Client: How does a small helical protein grip a site where greasy side chains lie among acidic and basic ones? My target is a VWFA domain-containing protein from Pezizomycotina, and the design is a 68-residue minibinder.

Target sequence: MQWLDLWTLLPVDRLLRDTTPLQRGIIRHLILVLDLSSAMAEKDLRPTRYLLTLRYAQEFVLEFFEQNPISQLGVLGMRDGLAVRISDMSGNPTEHILAIQALRAKDPKGLPSLQNTLEMARGALFHTPTHGTREVLIIFGALLSSDPGDIHQTITTLVTDKIRVSVIGLAAQVAICNDLCTRTNDGDDTAYGVASTNNIFANCS

Starting design: DDDDDDDIRAFFRALIIFYLIFRRHDRGFTDRTVRFFLNAIRRFRNPRTREFFLFRFLKAFRRRRRRQ

This is the structural model for those sequences.
């Protein structure tokens, strides 16, 4: 089936009719985690993985608050084995955009730490109300994580705290990222995606 | 090969949009966001990539209806 044929068969008008104006009663609490490690200096995404990620992170912030105006967002980074707070949880998109823009003056460095950053994200989500969501989205460009302890224990605590983690990989499939996403999302296979030449083709099997 | 680089970049953006709008919250299914996402994925030259995102979109859309 040609792309145009599939598109013309998609019932867009019916889909949009089913998306009638929604109540804004659900509050999302989202931690956006940016990989700031040396792997992000790669130029397979132009100008670099790092700079493109910063651009898309700003677009993400704007669209997040347009769709979720009463929600909260916080931004963390993974740099040189440490979790770095980029911006505090808040409902103010300008705070997050300015903090992300400031990262343009810094070079990506070292290895990421999924464990350290997930523990910091868990702490940032600790006080959120039970009637809202608890979400983490990780942009992950590395193949390794520099973790001080047992990350599987951290995953167990995330599951207990009902924190759902999604990962966008920029390099390759990483086994621990698959475990993290699967366990925190009740087995949902759509929580982990990898955007690379090999995985774009393989992902479409 | 420039086509592959454009596809990787667009794939990354489509994943971000999917996880932002459609994966977690059924209230992201507005006229504007649905058109925005469907326009983003129609630009892929590889039809299997377009099918990849359409499948995930429809799965999230069906899940939304079950929660209501």
């Amino acid at each position: 089936m040609q792309w145009l044929d599939l598109w013309t068969l998609l019932p867009v008008d019916r889909l949009l009719r089913d998306t009638t104006p929604l109540q804004r009663g659900i509050i999302r609490h989202l931690i956006l985690v940016l990989d700031l490690s040396s792997a992000m200096a790669e130029k397979d995404l132009r100008p670099t993985r790092y700079l493109l990620t910063l651009r898309y992170a700003q677009e993400f912030v704007l669209e997040f608050f347009e769709q979720n105006p009463i929600s909260q967002l916080g931004v963390l980074g993974m740099r040189d084995g440490l979790a770095v707070r980029i911006s505090d949880m808040s409902g103010n998109p300008t705070e997050h955009i300015l903090a992300i823009q400031a990262l343009r003056a810094k070079d990506p460095k070292g290895l990421p730490s999924l464990q350290n950053t997930l523990e910091m994200a868990r702490g940032a989500l600790f006080h959120t109300p039970t009637h809202g969501t608890r979400e983490v989205l990780i942009i992950f460009g590395a193949l390794l994580s520099s973790d001080p302890g047992d990350i599987h224990q951290t995953i167990t605590t995330l599951v207990t705290d009902k924190i759902r983690v999604s990962v966008i990989g920029l390099a390759a499939q990483v086994a621990i990222c698959n475990d993290l996403c699967t366990r925190t999302n009740d087995g949902d296979d759509t929580a982990y995606g990898v955007a690379s030449t090999n995985n774009i083709f393989a992902n479409c099997s | 090969d420039d086509d592959d680089d454009d596809d990787i970049r667009a794939f990354f953006r489509a994943l971000i949009i999917f996880y932002l709008i459609f994966r977690r919250h059924d209230r992201g299914f507005t006229d504007r966001t649905v058109r925005f996402f469907l326009n983003a994925i129609r630009r892929f030259r590889n039809p299997r990539t377009r099918e990849f995102f359409l499948f995930r979109f429809l799965k999230a859309f069906r899940r939304r209806r079950r929660r209501q």

Consultant: It has to bury nonpolar surface while accommodating the charges nearby. At the start, the binder's first helix lies along a largely hydrophobic surface formed by target helices and strands, and its second and third helices add further contacts. Every structure and binding verdict here is computed, and none is measured.

Client: What happens with p.Asp31Glu, in the binder's second helix?

Consultant: Predicted binding is essentially unchanged. Asp31 rests against target Leu16, while the longer glutamate only grazes Leu16, Thr19 and Thr20. Neither acid forms a salt bridge with the target, which may explain the indifference. The starting design remains the current lead.

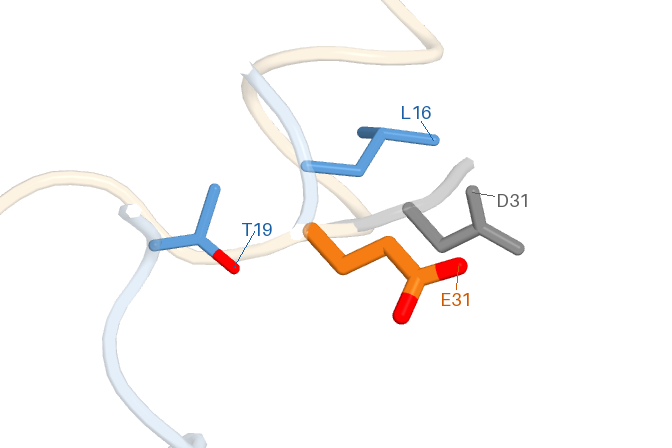
The change p.Asp31Glu beside target Leu16 and Thr19, with the old side chain gray, the new one orange and target residues blue. Here and below, any dashes link polar atoms that lie close in one sampled model; the description keeps to bonds found in a majority of the models.

Client: And p.Phe12Ala, in the first helix?

Consultant: That variant is predicted to bind more weakly. The binder's Phe12 sits among target Leu52, Thr53, Tyr56, Ile139, Ile168 and Leu170. With alanine, no reliable bound arrangement emerges. A lone methyl group probably leaves too much of this hydrophobic pocket empty, so Phe12 stays.

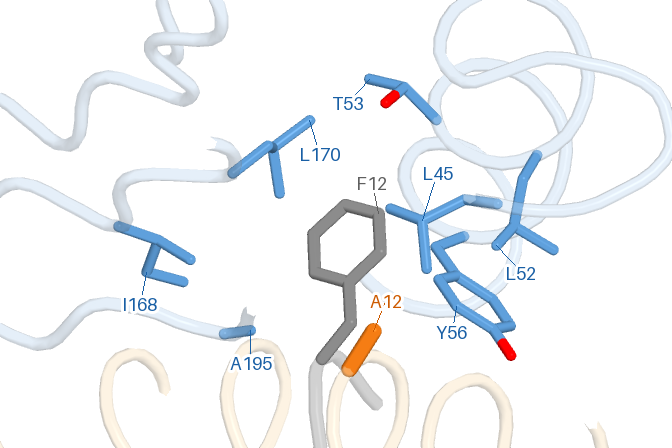
The change p.Phe12Ala among target Leu45, Leu52, Thr53, Tyr56, Ile168, Leu170 and Ala195.

Client: How about p.Arg13Asn, p.Leu15His, p.Arg42Ser and p.Arg56Tyr together?

Consultant: Computed binding goes down, and the set is dropped. In the current lead, Arg13 forms a salt bridge with target Glu59, Leu15 lies on target Ile168 and Gly193, Arg42 meets target Trp3 and Trp7, and Arg56 touches target Thr190. Losing a charge pair or putting polar histidine on a nonpolar patch could hurt, but the variant's placement is uncertain and no single change can be blamed.

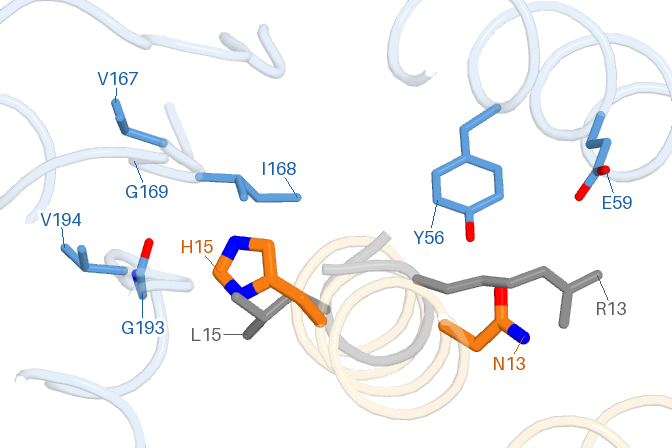
The changes p.Leu15His and p.Arg13Asn, overlaid on the earlier pose near target Tyr56, Glu59, Ile168 and Gly193.

Client: What about p.Ile8Pro, p.Phe18Leu, p.Arg50Ala and p.Arg64Lys?

Consultant: They make a poorer predicted binder and are set aside. The binder's Ile8 nestles against target Leu45, Ser196, Thr197 and Ile200, and proline could distort the first helix there. Binder Phe18 skims target Thr190, Arg50 touches target Trp3, and Arg64 hydrogen-bonds to the backbone of target Asp18. With no dependable model of the new complex, proline is only a suspect.

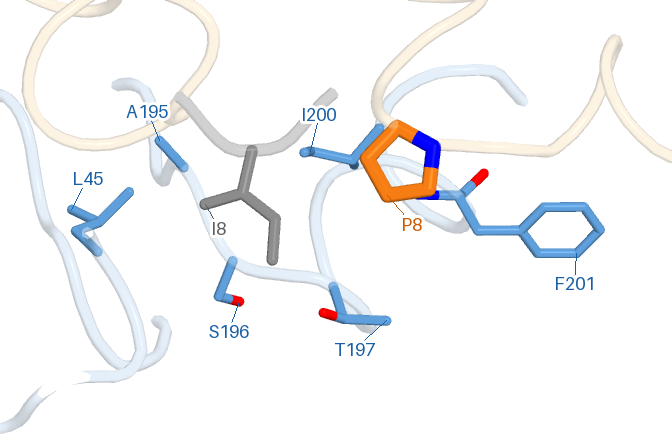
The change p.Ile8Pro, overlaid on the earlier pose near target Leu45, Ser196, Thr197 and Ile200.

Client: What does p.Arg50Asp do alone, in the third helix?

Consultant: It is predicted to bind worse, so arginine is retained. The binder's Arg50 lies against target Trp3, and a long cationic side chain generally suits an aromatic ring better than a short acid does. That is a plausible reading only, since the variant cannot be placed with confidence.

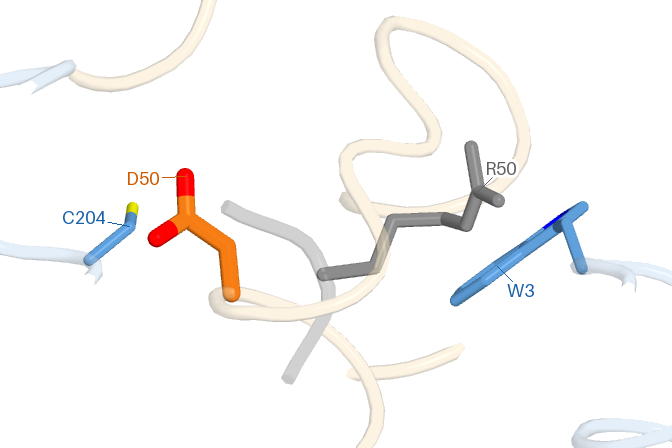
The change p.Arg50Asp, overlaid on the earlier pose near target Trp3 and Cys204.

Client: And p.Arg56His, in the same helix?

Consultant: This variant is predicted to bind more tightly. Arginine simply leans on target Thr190, whereas histidine keeps that contact and hydrogen-bonds to the threonine's backbone. The compact ring may hold a polar group at a suitable distance. Elsewhere, binder Asp6 gains a salt bridge with target Arg46, which could also contribute. This becomes the current lead.

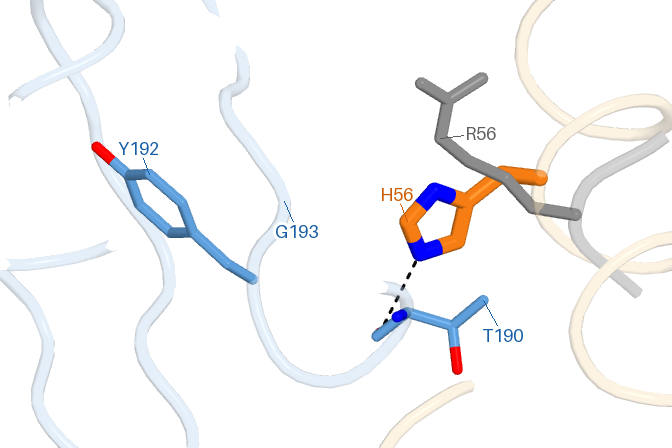
The change p.Arg56His near target Thr190, Tyr192 and Gly193, with the old binder overlaid on the new pose.

Client: How does it fare with p.Leu15Trp, p.Phe29Met, p.Thr49Trp and p.Arg63Tyr?

Consultant: Computed binding falls sharply, and none of these is kept. The binder's Leu15 fits against target Ile168, Gly193 and Val194, where tryptophan may be too bulky. Binder Phe29 contacts the target's own Leu15, Thr49 brushes target Ile200 and Phe201, and Arg63 touches target Asp188. No trustworthy pose is available to tell these effects apart.

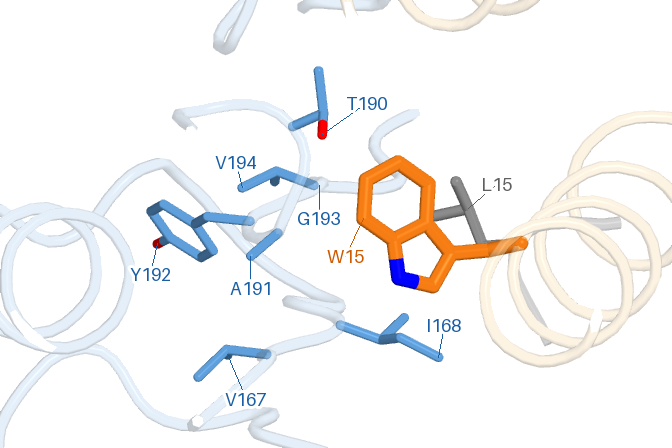
The change p.Leu15Trp near target Ile168, Thr190, Gly193 and Val194.

Client: What of p.Ile8Arg, p.Phe29Ala, p.Phe52Tyr and p.Lys59Arg?

Consultant: The combination is predicted to bind more weakly, so the current lead stands. Binder Arg8 gains a salt bridge with target Asp44 and backbone hydrogen bonds to target Leu170 and Ala195, but it gives up much of isoleucine's packing and approaches the like-charged target Arg49. Binder Ala29 loses target Leu15, Tyr52 loses target Ile200, and Arg59 lacks lysine's salt bridge to target Asp189. The hydrogen bond from binder His56 also disappears. The new polar contacts apparently fail to cover these combined losses.

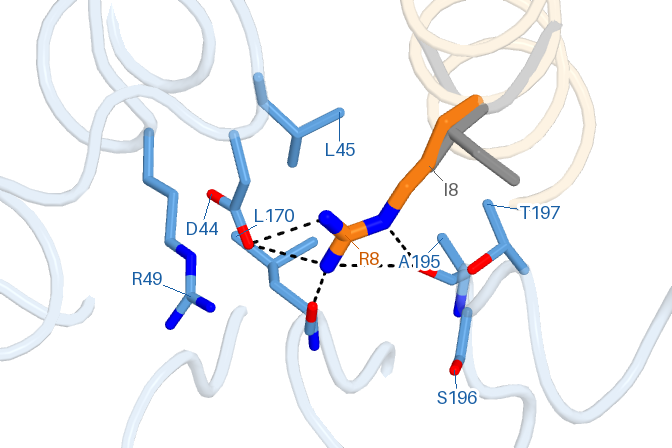
The change p.Ile8Arg near target Asp44, Leu45, Arg49, Leu170 and Ala195.

Client: Suppose the changes are p.Arg13Tyr, p.Leu15Ala, p.His25Glu and p.Ala60Val?

Consultant: The result is a far poorer predicted binder, and it is discarded. Tyrosine cannot reproduce the salt bridge from binder Arg13 to target Glu59, and alanine offers less surface than leucine to target Ile168 and Val194. Binder His25, in a loop, touches target Arg164, and Ala60 touches target Thr190. The new contacts are unresolved, so the cause remains open.

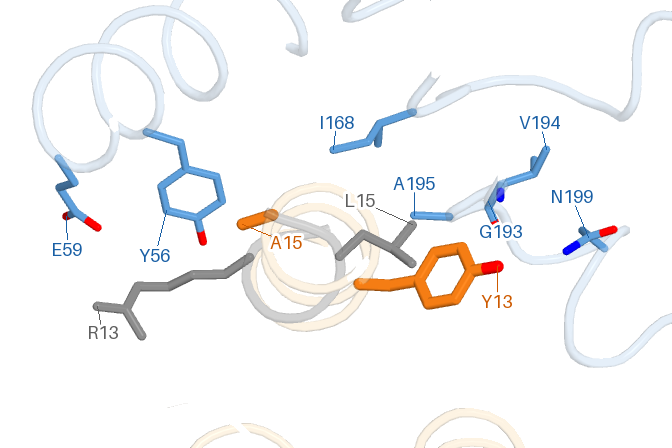
The changes p.Arg13Tyr and p.Leu15Ala, overlaid on the earlier pose near target Tyr56, Glu59, Ile168 and Val194.

Client: And p.Asp6Glu, p.Tyr19Ile, p.Arg24Gln and p.Phe29Leu?

Consultant: This set is predicted to bind much worse and is left behind. The binder's Tyr19 presses on target Leu30, Phe60, Leu137 and Ser166 while hydrogen-bonding to target Glu135, and isoleucine has neither its reach nor its hydroxyl. The changes also affect binder Asp6, paired with target Arg46, Phe29 on target Leu15, and the loosely engaged Arg24. Losing tyrosine is a reasonable explanation, but it is not isolated and the variant has no convincing pose.

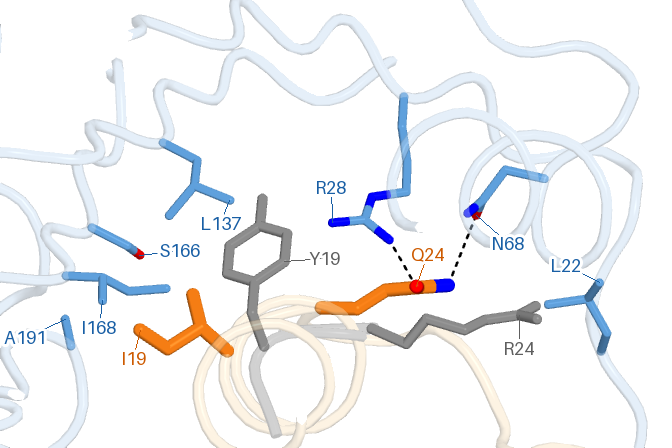
The changes p.Tyr19Ile and p.Arg24Gln near target Arg28, Asn68, Leu137 and Ser166.

Client: What about p.Thr33Leu, in the second helix?

Consultant: Computed binding drops steeply, so threonine stays. In the current lead, Thr33 hydrogen-bonds to target Gln67, which a leucine side chain cannot do. No reliable complex is predicted, and that bond alone may not explain so large a loss.

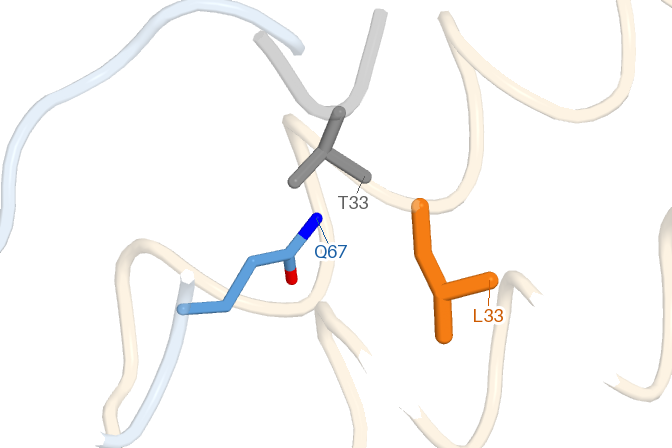
The change p.Thr33Leu, overlaid on the earlier pose beside target Gln67.

Client: How do p.Asp4Glu, p.Asp5Arg, p.Arg9Glu and p.Phe52Tyr turn out?

Consultant: Together they give a far better predicted binder, which becomes the current lead. The binder's Arg9 sits close to the like charges of target Arg46 and Arg55. Glutamate keeps its packing and backbone hydrogen bonds while forming a salt bridge with Arg46. The pose shifts, and binder Asp2 also pairs with Arg46.

Binder Glu4 leaves target Phe201 and only grazes Thr197, while Tyr52 moves from target Ile200 to Thr197. Binder Arg5 lies against target Arg46 despite their shared charge. Reversing the charge at position 9 is an appealing explanation, but the credit belongs to the set.

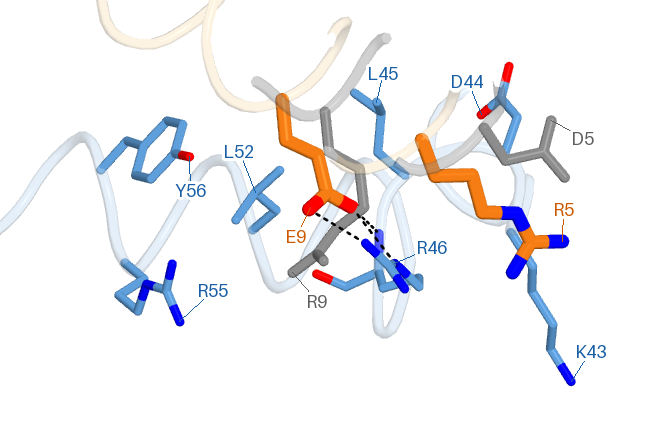
The changes p.Arg9Glu and p.Asp5Arg near target Leu45, Arg46, Leu52, Arg55 and Tyr56.

Client: What does p.Arg13Lys do to that design?

Consultant: Computed binding holds about level. Like arginine, the lysine lies along target Tyr56 and forms a salt bridge with target Glu59, and it also touches target Trp3. Either long, positive side chain seems adequate. The current lead keeps Arg13.

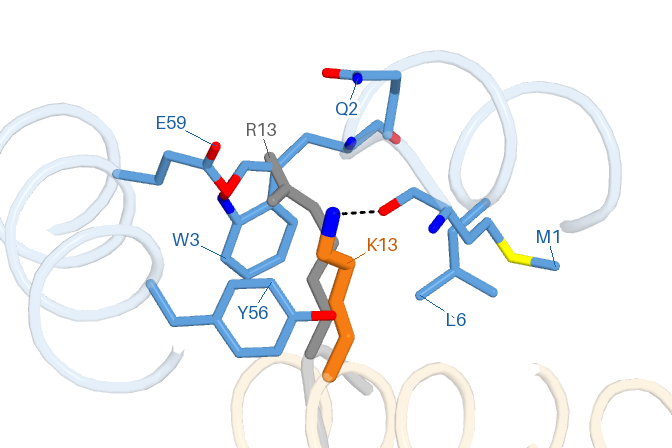
The change p.Arg13Lys near target Trp3, Tyr56 and Glu59.

Client: And p.Arg35Phe, in the second helix?

Consultant: It is predicted to bind more weakly and is not adopted. The binder's Arg35 rests on target Leu15, but phenylalanine finds no lasting partner. The pose shifts, and although binder Ile8 gains some packing, binder Phe12 loses target Leu52 and Gly28 loses its hydrogen bond to target Asp188. Added hydrophobicity presumably helps little unless it meets the target.

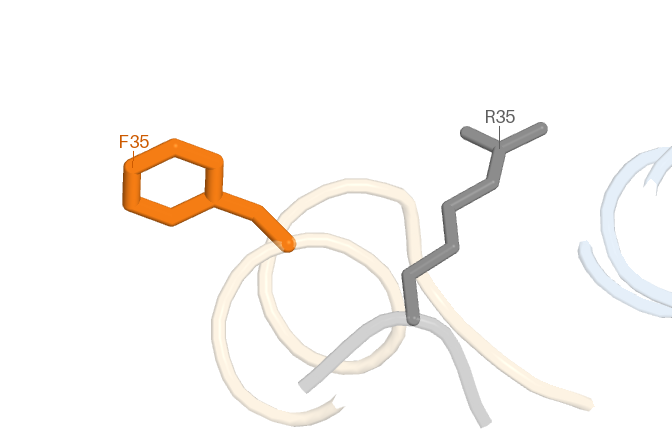
The change p.Arg35Phe, with the old binder overlaid on the new pose and no target residue near enough to draw.

Client: What about p.Leu15Phe, in the first helix?

Consultant: Predicted binding goes down, so leucine remains. Both side chains contact target Ile168, Gly193, Val194 and Ala195, but in the variant binder Phe11 loses Ala195. The rigid ring may fit this surface less well, though the contacts offer only a partial explanation.

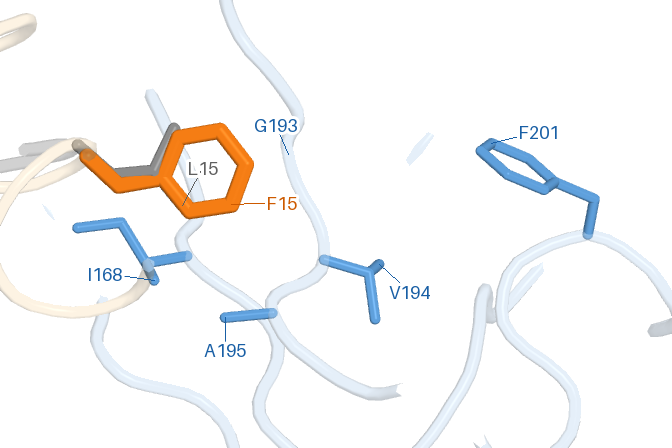
The change p.Leu15Phe against target Ile168, Gly193, Val194 and Ala195.

Client: And p.Phe12Val?

Consultant: It is predicted to bind about as well as the current lead, which keeps Phe12. Valine retains target Tyr56 and Leu170 and adds Ala195, but loses the rest of the pocket. Binder Arg23 gains a hydrogen bond to target Ser166, and Arg64 one to the backbone of target Ala202, perhaps compensating. An aromatic ring thus seems dispensable here. Valine may supply bulk that alanine lacks, although the alanine variant comes from an earlier design.

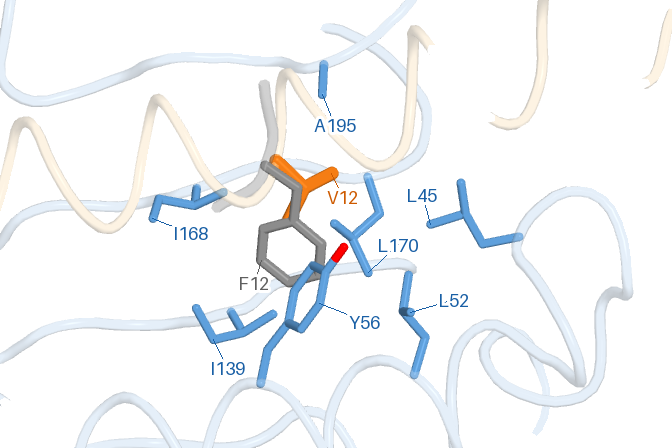
The change p.Phe12Val among target Leu45, Leu52, Tyr56, Ile139, Ile168, Leu170 and Ala195.

Client: Which design comes out best overall?

Consultant: The one carrying p.Asp4Glu, p.Asp5Arg, p.Arg9Glu, p.Phe52Tyr and p.Arg56His. It is predicted to bind far more tightly than the starting design, with a confidently modelled interface.

Final design: DDDERDDIEAFFRALIIFYLIFRRHDRGFTDRTVRFFLNAIRRFRNPRTREYFLFHFLKAFRRRRRRQ

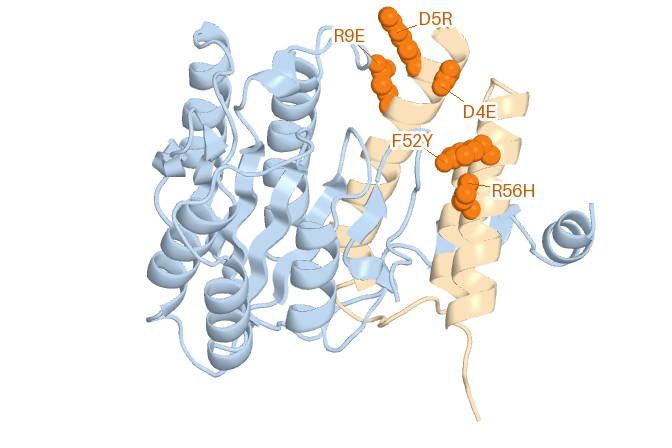
The whole final complex, with the target pale blue, the binder pale orange and side chains that differ from the start as orange spheres.

Client: So what does this target want from a binder?

Consultant: The predictions favor a first helix with a hydrophobic face. On the binder, that means phenylalanine or valine at 12, facing target Tyr56 and Leu170, and leucine at 15, against target Ile168 and Val194. Binder Ile8, Ile16, Tyr19 and Leu20 extend this face, though none is tested alone.

Around it, they favor complementary charges: acids at binder positions 2, 6 and 9 near target Arg46, and arginine or lysine at 13 for target Glu59. Histidine is preferred to arginine at binder position 56, although its hydrogen bond is not evident in the final pose.

They argue against alanine at binder position 12, phenylalanine at 15 or 35, leucine at 33 and aspartate at 50. Proline in the first helix also deserves caution, though that evidence comes only from a combined variant.